Biochemist: The target is a LytTR family transcriptional regulator DNA-binding domain-containing protein from Cohnella.

Its sequence is: MNQPVTRDRNNNSEVIMMDMEDVLYIQTEDGAVVFHTPEGSFYPLIPSLSMYAKHTEALGFEKLDRTNLVNMKKVKEFDLKHGLVYFEEQISSNSRSQSAIVAFMNIGKLKEMIMTWIERNTK

The starting nanobody, numbered sequentially along its chain, is: EVQLVESGGGLVQAGGSLRLSCAASGFNSNNNRNTWYRQAPGKEREWVAAINYGGDFYYADSVKGRFTISRDNSKNTVYLQMNSLKPEDTAVYYCNVLARYRGLGYQSYWGQGTQVTVSS

Structure prediction before any mutation:
Amino acid sequence: MNQPVTRDRNNNSEVIMMDMEDVLYIQTEDGAVVFHTPEGSFYPLIPSLSMYAKHTEALGFEKLDRTNLVNMKKVKEFDLKHGLVYFEEQISSNSRSQSAIVAFMNIGKLKEMIMTWIERNTK
Amino acid sequence: EVQLVESGGGLVQAGGSLRLSCAASGFNSNNNRNTWYRQAPGKEREWVAAINYGGDFYYADSVKGRFTISRDNSKNTVYLQMNSLKPEDTAVYYCNVLARYRGLGYQSYWGQGTQVTVSS
Repeated sequence: MNQPVTRDRNNNSEVIMMDMEDVLYIQTEDGAVVFHTPEGSFYPLIPSLSMYAKHTEALGFEKLDRTNLVNMKKVKEFDLKHGLVYFEEQISSNSRSQSAIVAFMNIGKLKEMIMTWIERNTK
Repeated sequence: EVQLVESGGGLVQAGGSLRLSCAASGFNSNNNRNTWYRQAPGKEREWVAAINYGGDFYYADSVKGRFTISRDNSKNTVYLQMNSLKPEDTAVYYCNVLARYRGLGYQSYWGQGTQVTVSS
């Protein structure tokens, strides 16, 4: 599934088509919807987290916090204490790796699902 | 350099109140998750209250209705108002910030902790 995105939060740059399977997570940040990828951040032309939740469910995206959608096919590690998922297998000291928040109220409900995806993704 | 300075702990009788403060420097708290944790002797550190970026407030069931987390962005300070304190609230309270750097991920920063002791 491809979505039109730009590199500029104000959409003043070239539009490219992004394959949603390459997206690590989607995050609302300061009033914008941001697609986070290994190649950096992109801004979709349609900034609606709820629309992407509906359209990416079949691709394995899950809402781990009210402000995000996470591509569970890309999750490699879970820091239960801080409620963070990572997209690389981490030695716990690498704070520069991209991560997404898991809401504290939902950690108990989501832990088994997250760990199941991690096991699948790290075989 | 990111620094967190906690204050406001102390000894208080059951039913009393304390206000903890966590003053932060070196980052913008608008894009951070601010969390109070506590650790009682012989127990694991547990989260107590949090402000997510986006403004949502979360409370552990054990403190809901008694504790209030708040943030003053002009002072880069997060507060924990603790009312109706009970002996089981006795712990070292820690301020944690998950700060977003360079648009990539989160770094976790901890304060030194402040002791809260609630006597019966």

Structural biologist: All structures and outcomes here come from computation, not experiment.

Biochemist: Say whether Y53->F in the binder's CDR2 raises binding.

Structural biologist: It doesn't; it lowers predicted binding, so Y53 stays. The tyrosine rests against target I101. Phenylalanine lacks only the hydroxyl, but the variant cannot be placed reliably, and the contacts don't explain the drop.

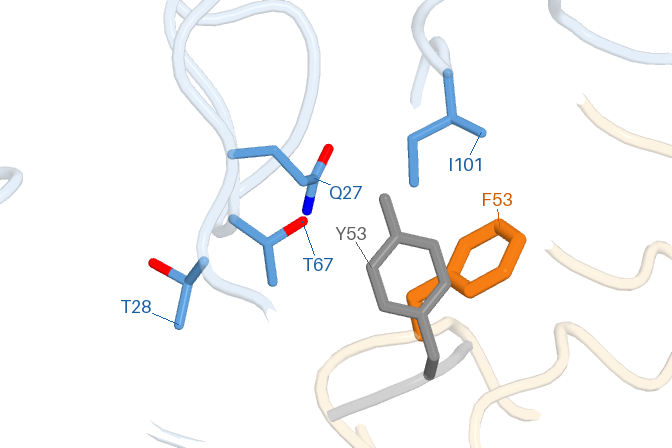
Y53->F near target Q27, T28, T67 and I101, with the old side chain gray, the new one orange and target residues blue. Each close-up shows one of several predicted models, with close polar atoms joined by dashes; the text follows the consensus of the predictions, so the two can differ.

Biochemist: Does Y106->R in CDR3 make it bind better?

Structural biologist: No, it is predicted to bind worse. Y106 lies against target L84, S99 and I101, with a backbone hydrogen bond to S99. The variant's pose is uncertain, but a charged side chain plausibly suits this largely nonpolar patch less than a ring. Y106 stays.

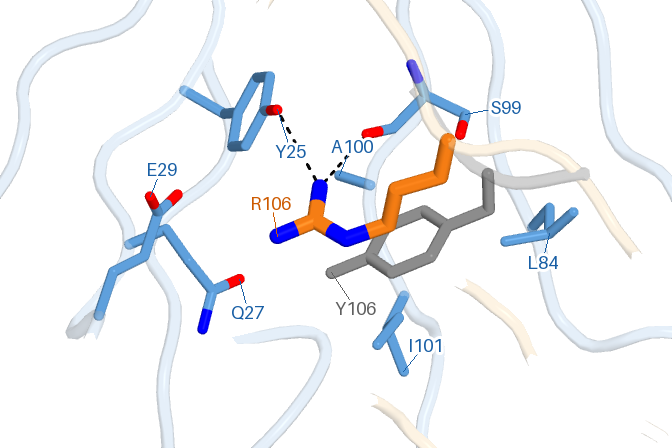
Y106->R beside target L84, S99 and I101.

Biochemist: Might Y53->R + Y106->F be expected to bind more poorly?

Structural biologist: Yes, poorer binding is expected, and neither is kept. Both binder tyrosines touch target I101 beforehand. With no dependable model of the variant, I can't apportion the loss.

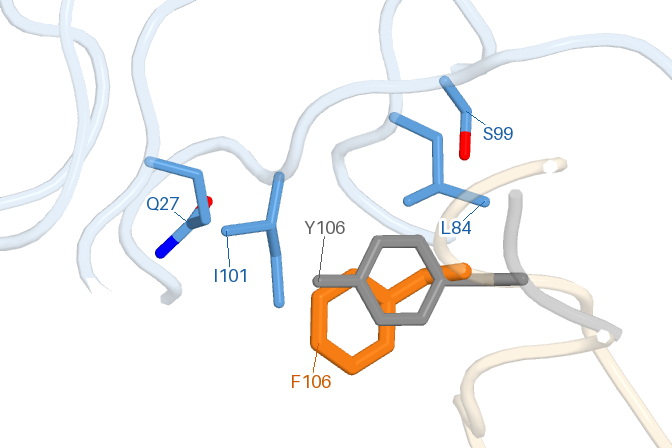
Y106->F with target Q27, L84, S99 and I101.

Biochemist: Tell me whether R33->F + L104->Q raises binding.

Structural biologist: It doesn't; predicted binding falls sharply, so both are dropped. In CDR1, R33 hydrogen-bonds to the target's H82 backbone and leans on its I101 and F104. In CDR3, binder L104 touches target Q98 and bonds through its backbone to target Y25. Phenylalanine cannot replace arginine's side-chain hydrogen bond, which may matter, but the pair gives no trustworthy pose.

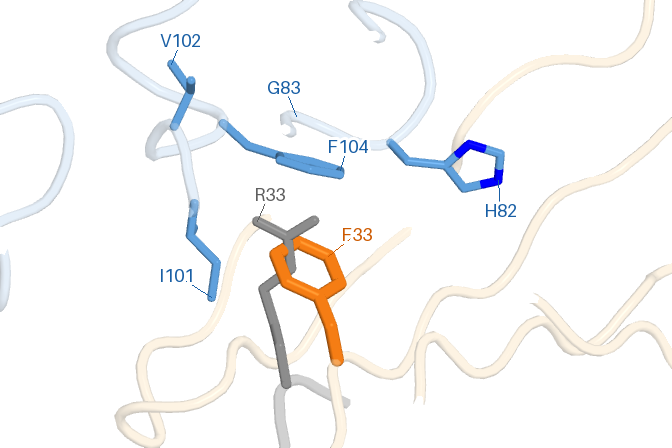
R33->F among target H82, I101, V102 and F104.

Biochemist: Quick question: does F57->T + L104->G improve binding?

Structural biologist: Yes, predicted binding goes up, and this becomes the working design. CDR2 position 57 has no lasting target contact either way. Binder G104 gives up leucine's contact with target Q98 but keeps the backbone bond to Y25. Elsewhere, binder Y53 gains a hydrogen bond to target T67, and binder Y58 meets target F104. Glycine may let the loop settle, though neither mutation is tested alone.

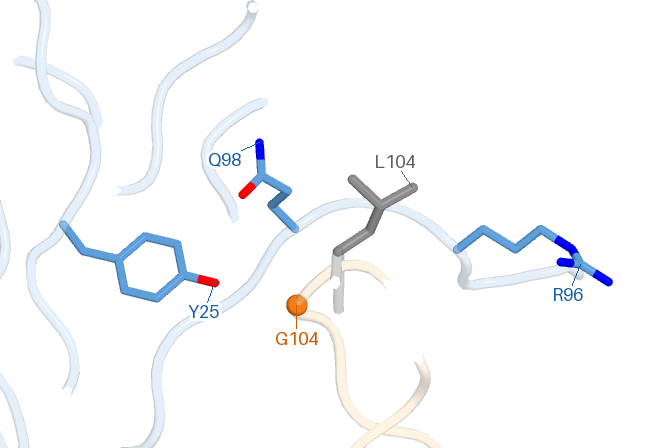
L104->G near target Y25, R96 and Q98.

Biochemist: Might L98->G + S108->N, both in CDR3, bind more poorly?

Structural biologist: Yes, much poorer binding is expected; neither is kept. Binder L98 nestles against target H82, L84 and I101, while binder S108 touches and hydrogen-bonds to H82. Removing leucine's side chain could leave a cavity, but the variant's placement is unresolved and asparagine may contribute.

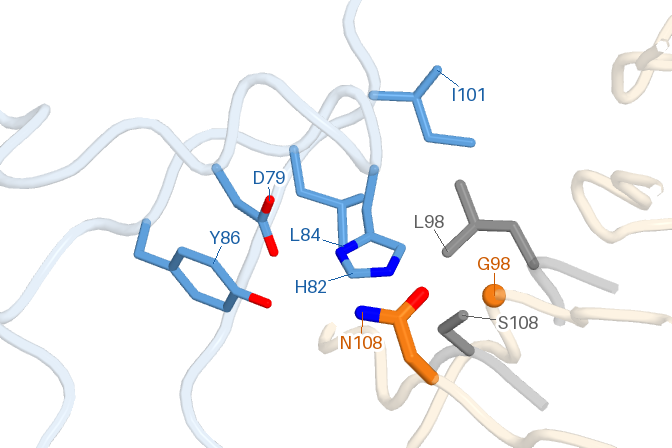
L98->G + S108->N beside target H82, L84 and I101.

Biochemist: Say whether N52->D in CDR2 raises binding.

Structural biologist: It does, by a large predicted margin, and joins the working design. Asparagine only grazes target F104; aspartate packs against it and hydrogen-bonds to its backbone. That apparently outweighs the like charge of nearby target D65. Binder G104 also switches its backbone bond from target Y25 to S99, and binder Y53 loses its bond to target T67.

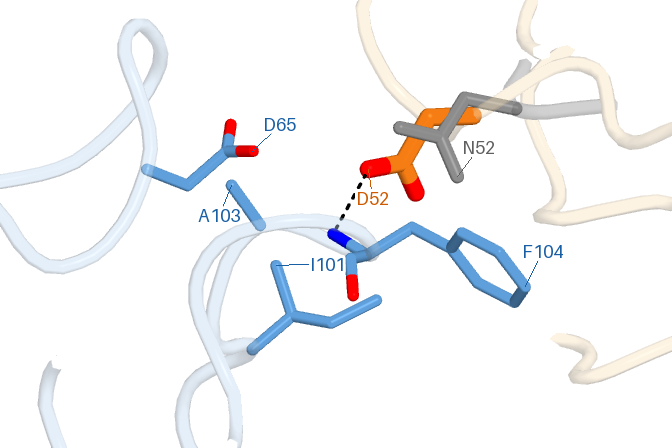
N52->D with target D65, A103 and F104.

Biochemist: Does L98->I + G104->N make it bind better?

Structural biologist: No, it is predicted to bind far worse, and both are discarded. Isoleucine keeps leucine's contacts with target H82 and L84, whereas asparagine loses glycine's backbone pairing with target S99. Binder Y106 gains a backbone bond to S99, but it and binder R33 and D52 lose some packing. That suggests asparagine is responsible, without isolating it.

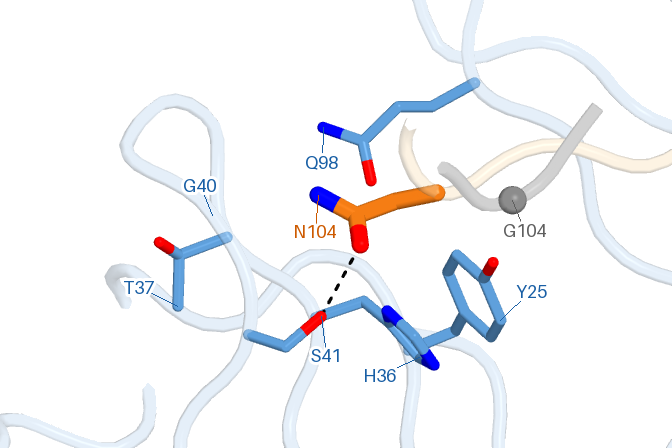
G104->N near target Y25, H36 and Q98.

Biochemist: Would you expect D52->E + Y106->F to bind more poorly?

Structural biologist: Yes, binding should be poorer, so the working design stands. Both new side chains keep their predecessors' contacts. Binder Y58 leaves target F104, while binder Q107 gains a hydrogen bond to target S95. These shifts don't clearly explain the decline.

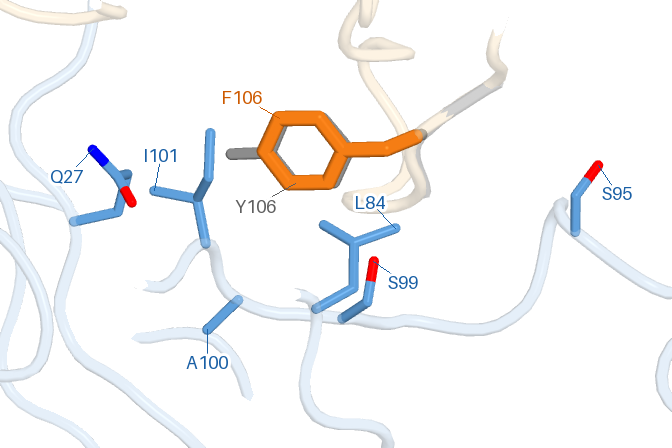
Y106->F beside target L84, S95, S99 and I101.

Biochemist: Tell me whether D56->Q + G104->I raises binding.

Structural biologist: It doesn't; computed binding drops, and neither stays. In CDR2, D56 forms a salt bridge with target R66, which neutral glutamine merely brushes. Isoleucine keeps the backbone pairing with target S99 and reaches R96. Binder Y37 and Y53 gain hydrogen bonds, but D52 loses its bond to target F104. The lost CDR2 interactions may outweigh the gains.

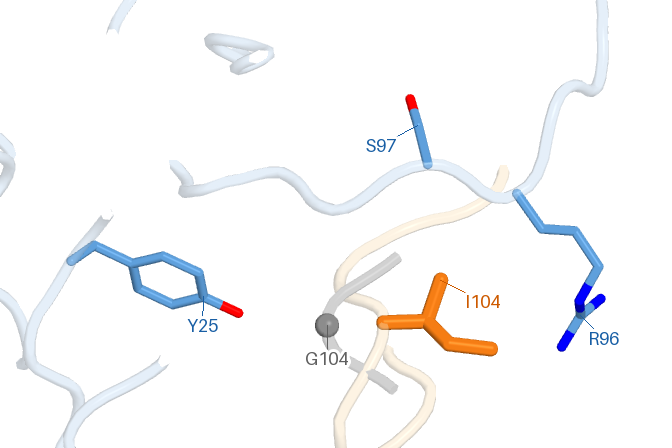
G104->I with target Y25, R96 and S97.

Biochemist: Does Y58->M + Y106->E improve binding?

Structural biologist: No, predicted binding is far worse, so both tyrosines remain. Y58 in CDR2 covers target F104 and M105, and binder Y106 covers target L84, S99 and I101. No reliable pose emerges, but removing both rings and putting a charge by nonpolar residues is plausibly costly.

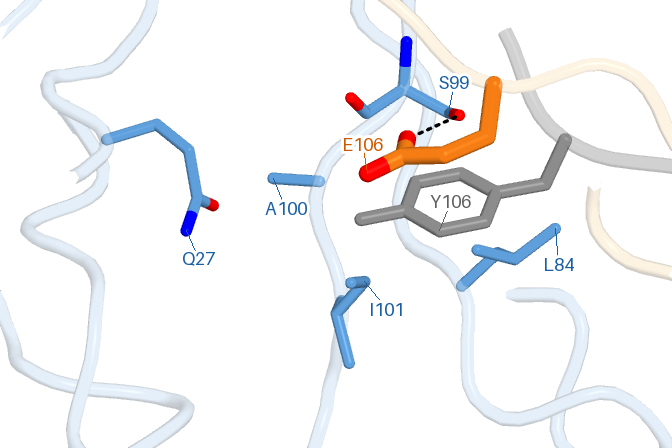
Y106->E near target L84, S99 and I101.

Biochemist: Might G105->Y + Y106->H bind more poorly?

Structural biologist: No; it should bind better, and both enter the working design. In CDR3, G105 only skims the target, whereas tyrosine lies against target R96. Histidine keeps a ring on target L84 and I101, adds A100, and hydrogen-bonds to S99 through side chain and backbone. Binder G104 regains its bond to target Y25 as binder R100 loses its own, and binder R33 and Y53 shed some packing. Either mutation could drive the gain.

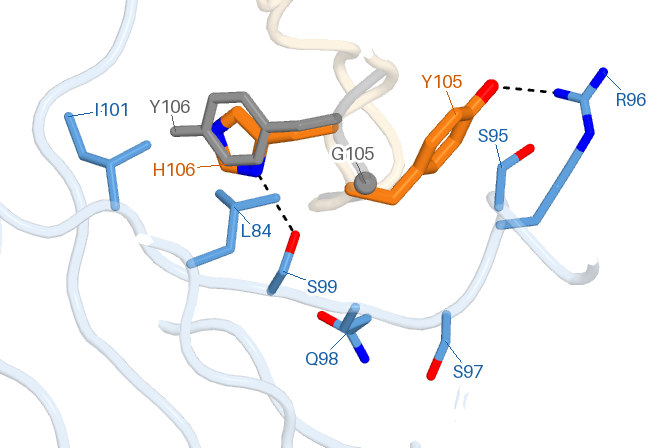
G105->Y + Y106->H among target L84, R96, S99 and I101.

Biochemist: Say whether R102->A + G104->A in CDR3 raises binding.

Structural biologist: It doesn't; modelled binding falls, and neither is adopted. Binder A102 removes a like charge near target R9 but makes no stable contact. Binder A104 keeps the pairing with target S99 and touches Y25, H36 and Q98, yet loses the backbone bond to Y25. Binder D52 also stops packing against target F104. Even a methyl group may shift the loop, though losing arginine could matter too.

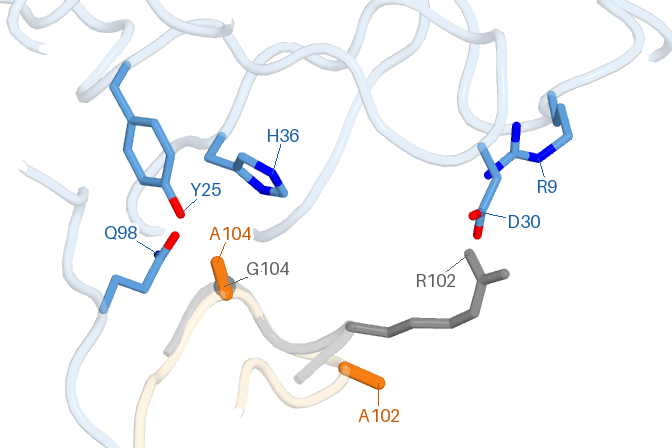
R102->A + G104->A with target R9, Y25, H36 and Q98.

Biochemist: Quick question: does R102->L + Y105->L make it bind better?

Structural biologist: No, it is predicted to bind worse, so the working design holds. Binder L102 finds no steady partner, and L105 sits on target S97 instead of R96. Binder Q107 gains a hydrogen bond to R96, but the backbone bonds from binder G104 to target Y25 and binder H106 to target S99 disappear, suggesting a less well seated loop.

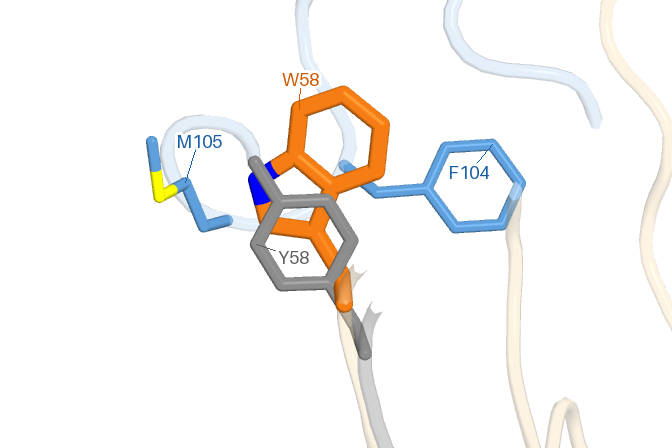
Y58->W beside target F104 and M105.

Biochemist: Taking Y53->D + Y58->W from that same working design, might it bind more poorly?

Structural biologist: Yes, much poorer binding is expected, and neither is kept; this trial comes just before the double leucine one. Aspartate loses tyrosine's contact with target I101, and tryptophan holds target M105 but not F104. Binder D52 loses its bond to the F104 backbone. New salt bridges, binder D52 to target R66 and binder R100 to target E29, apparently cannot make up for this.

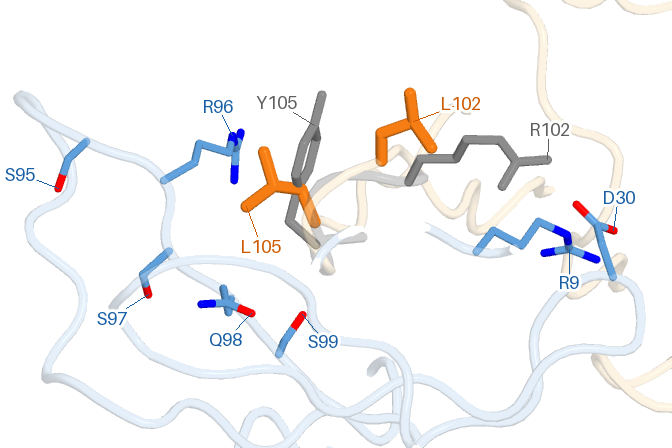
R102->L + Y105->L near target R9, R96, S97 and S99.

Biochemist: Tell me whether A99->L + R102->S in CDR3 raises binding.

Structural biologist: It doesn't; predicted binding declines, and both are dropped. Binder position 99 has no consistent target contact before or after. Serine removes the like charge near target R9 and scarcely reaches H36, while the binder's framework W47 loses contact with target M105. The contacts offer little explanation.

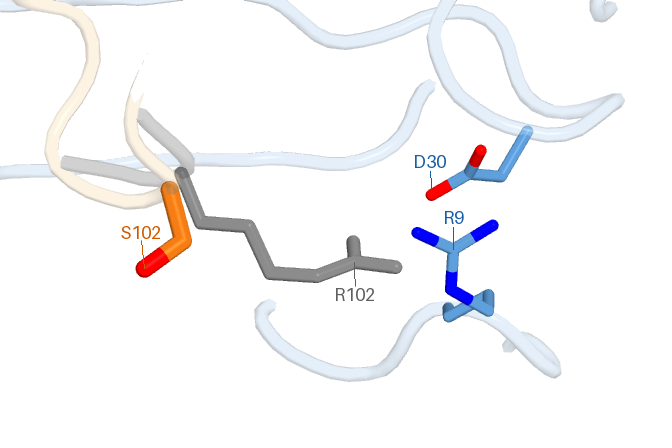
R102->S with target R9 and D30.

Biochemist: Does Y53->F + S108->I improve binding?

Structural biologist: Yes, predicted binding goes up, and both are carried forward. Phenylalanine stays against target I101. Isoleucine trades serine's hydrogen bond to target H82 for packing across H82 and L84. Binder L98 loses contact with H82, and binder G54 its backbone bond to target R66. Since Y53->F alone fares worse, isoleucine's nonpolar coverage is the likelier cause, although that comparison involves a different background.

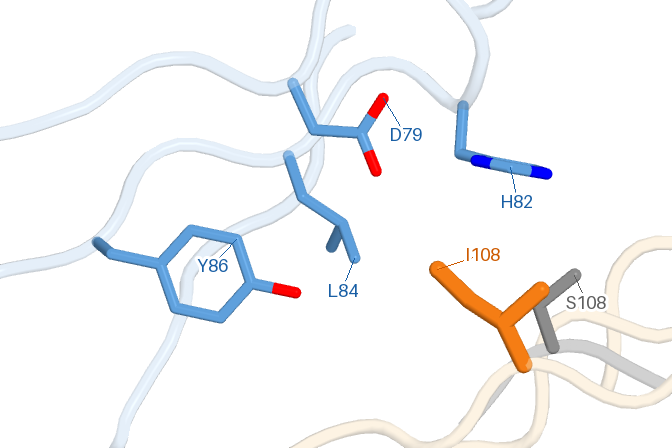
S108->I beside target D79, H82, L84 and Y86.

Biochemist: Which design comes out best overall?

Structural biologist: The one carrying N52->D + Y53->F + F57->T + L104->G + G105->Y + Y106->H + S108->I. It is predicted to bind far better than the start, with a confidently modelled interface.

Its sequence is: EVQLVESGGGLVQAGGSLRLSCAASGFNSNNNRNTWYRQAPGKEREWVAAIDFGGDTYYADSVKGRFTISRDNSKNTVYLQMNSLKPEDTAVYYCNVLARYRGGYHQIYWGQGTQVTVSS

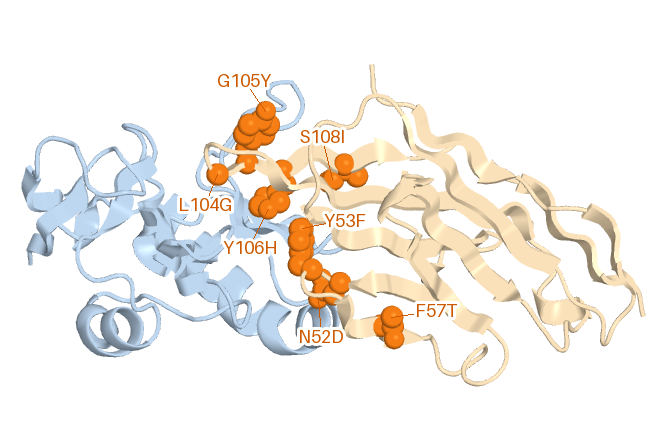
The whole final complex, with the target pale blue, the binder pale orange and side chains that differ from the start as orange spheres.

Biochemist: What does this target want from a binder?

Structural biologist: The predictions favor surrounding target F104 with binder R33, T35, W47, A50, D52 and Y58. Aspartate at binder 52, bonding to that residue's backbone, is the only gain traced to a single mutation. Nearby, they favor a ring at binder 53 against target I101 and an acid at binder 56 facing target R66.

In CDR3, they favor glycine at 104 for backbone bonds to target Y25 and S99, tyrosine at 105 against target R96, and histidine at 106, which both packs and hydrogen-bonds. Aliphatic side chains at binder 98 and 108 cover the target's H82 and L84 patch.

They disfavor arginine or glutamate at binder 106, side chains at 104, and replacing R33, Y58 or L98, though most of that evidence comes from paired mutations. Nor is a nearby like charge reason enough to mutate: binder D52 improves predicted binding despite one, and every variant replacing binder R102 fares worse.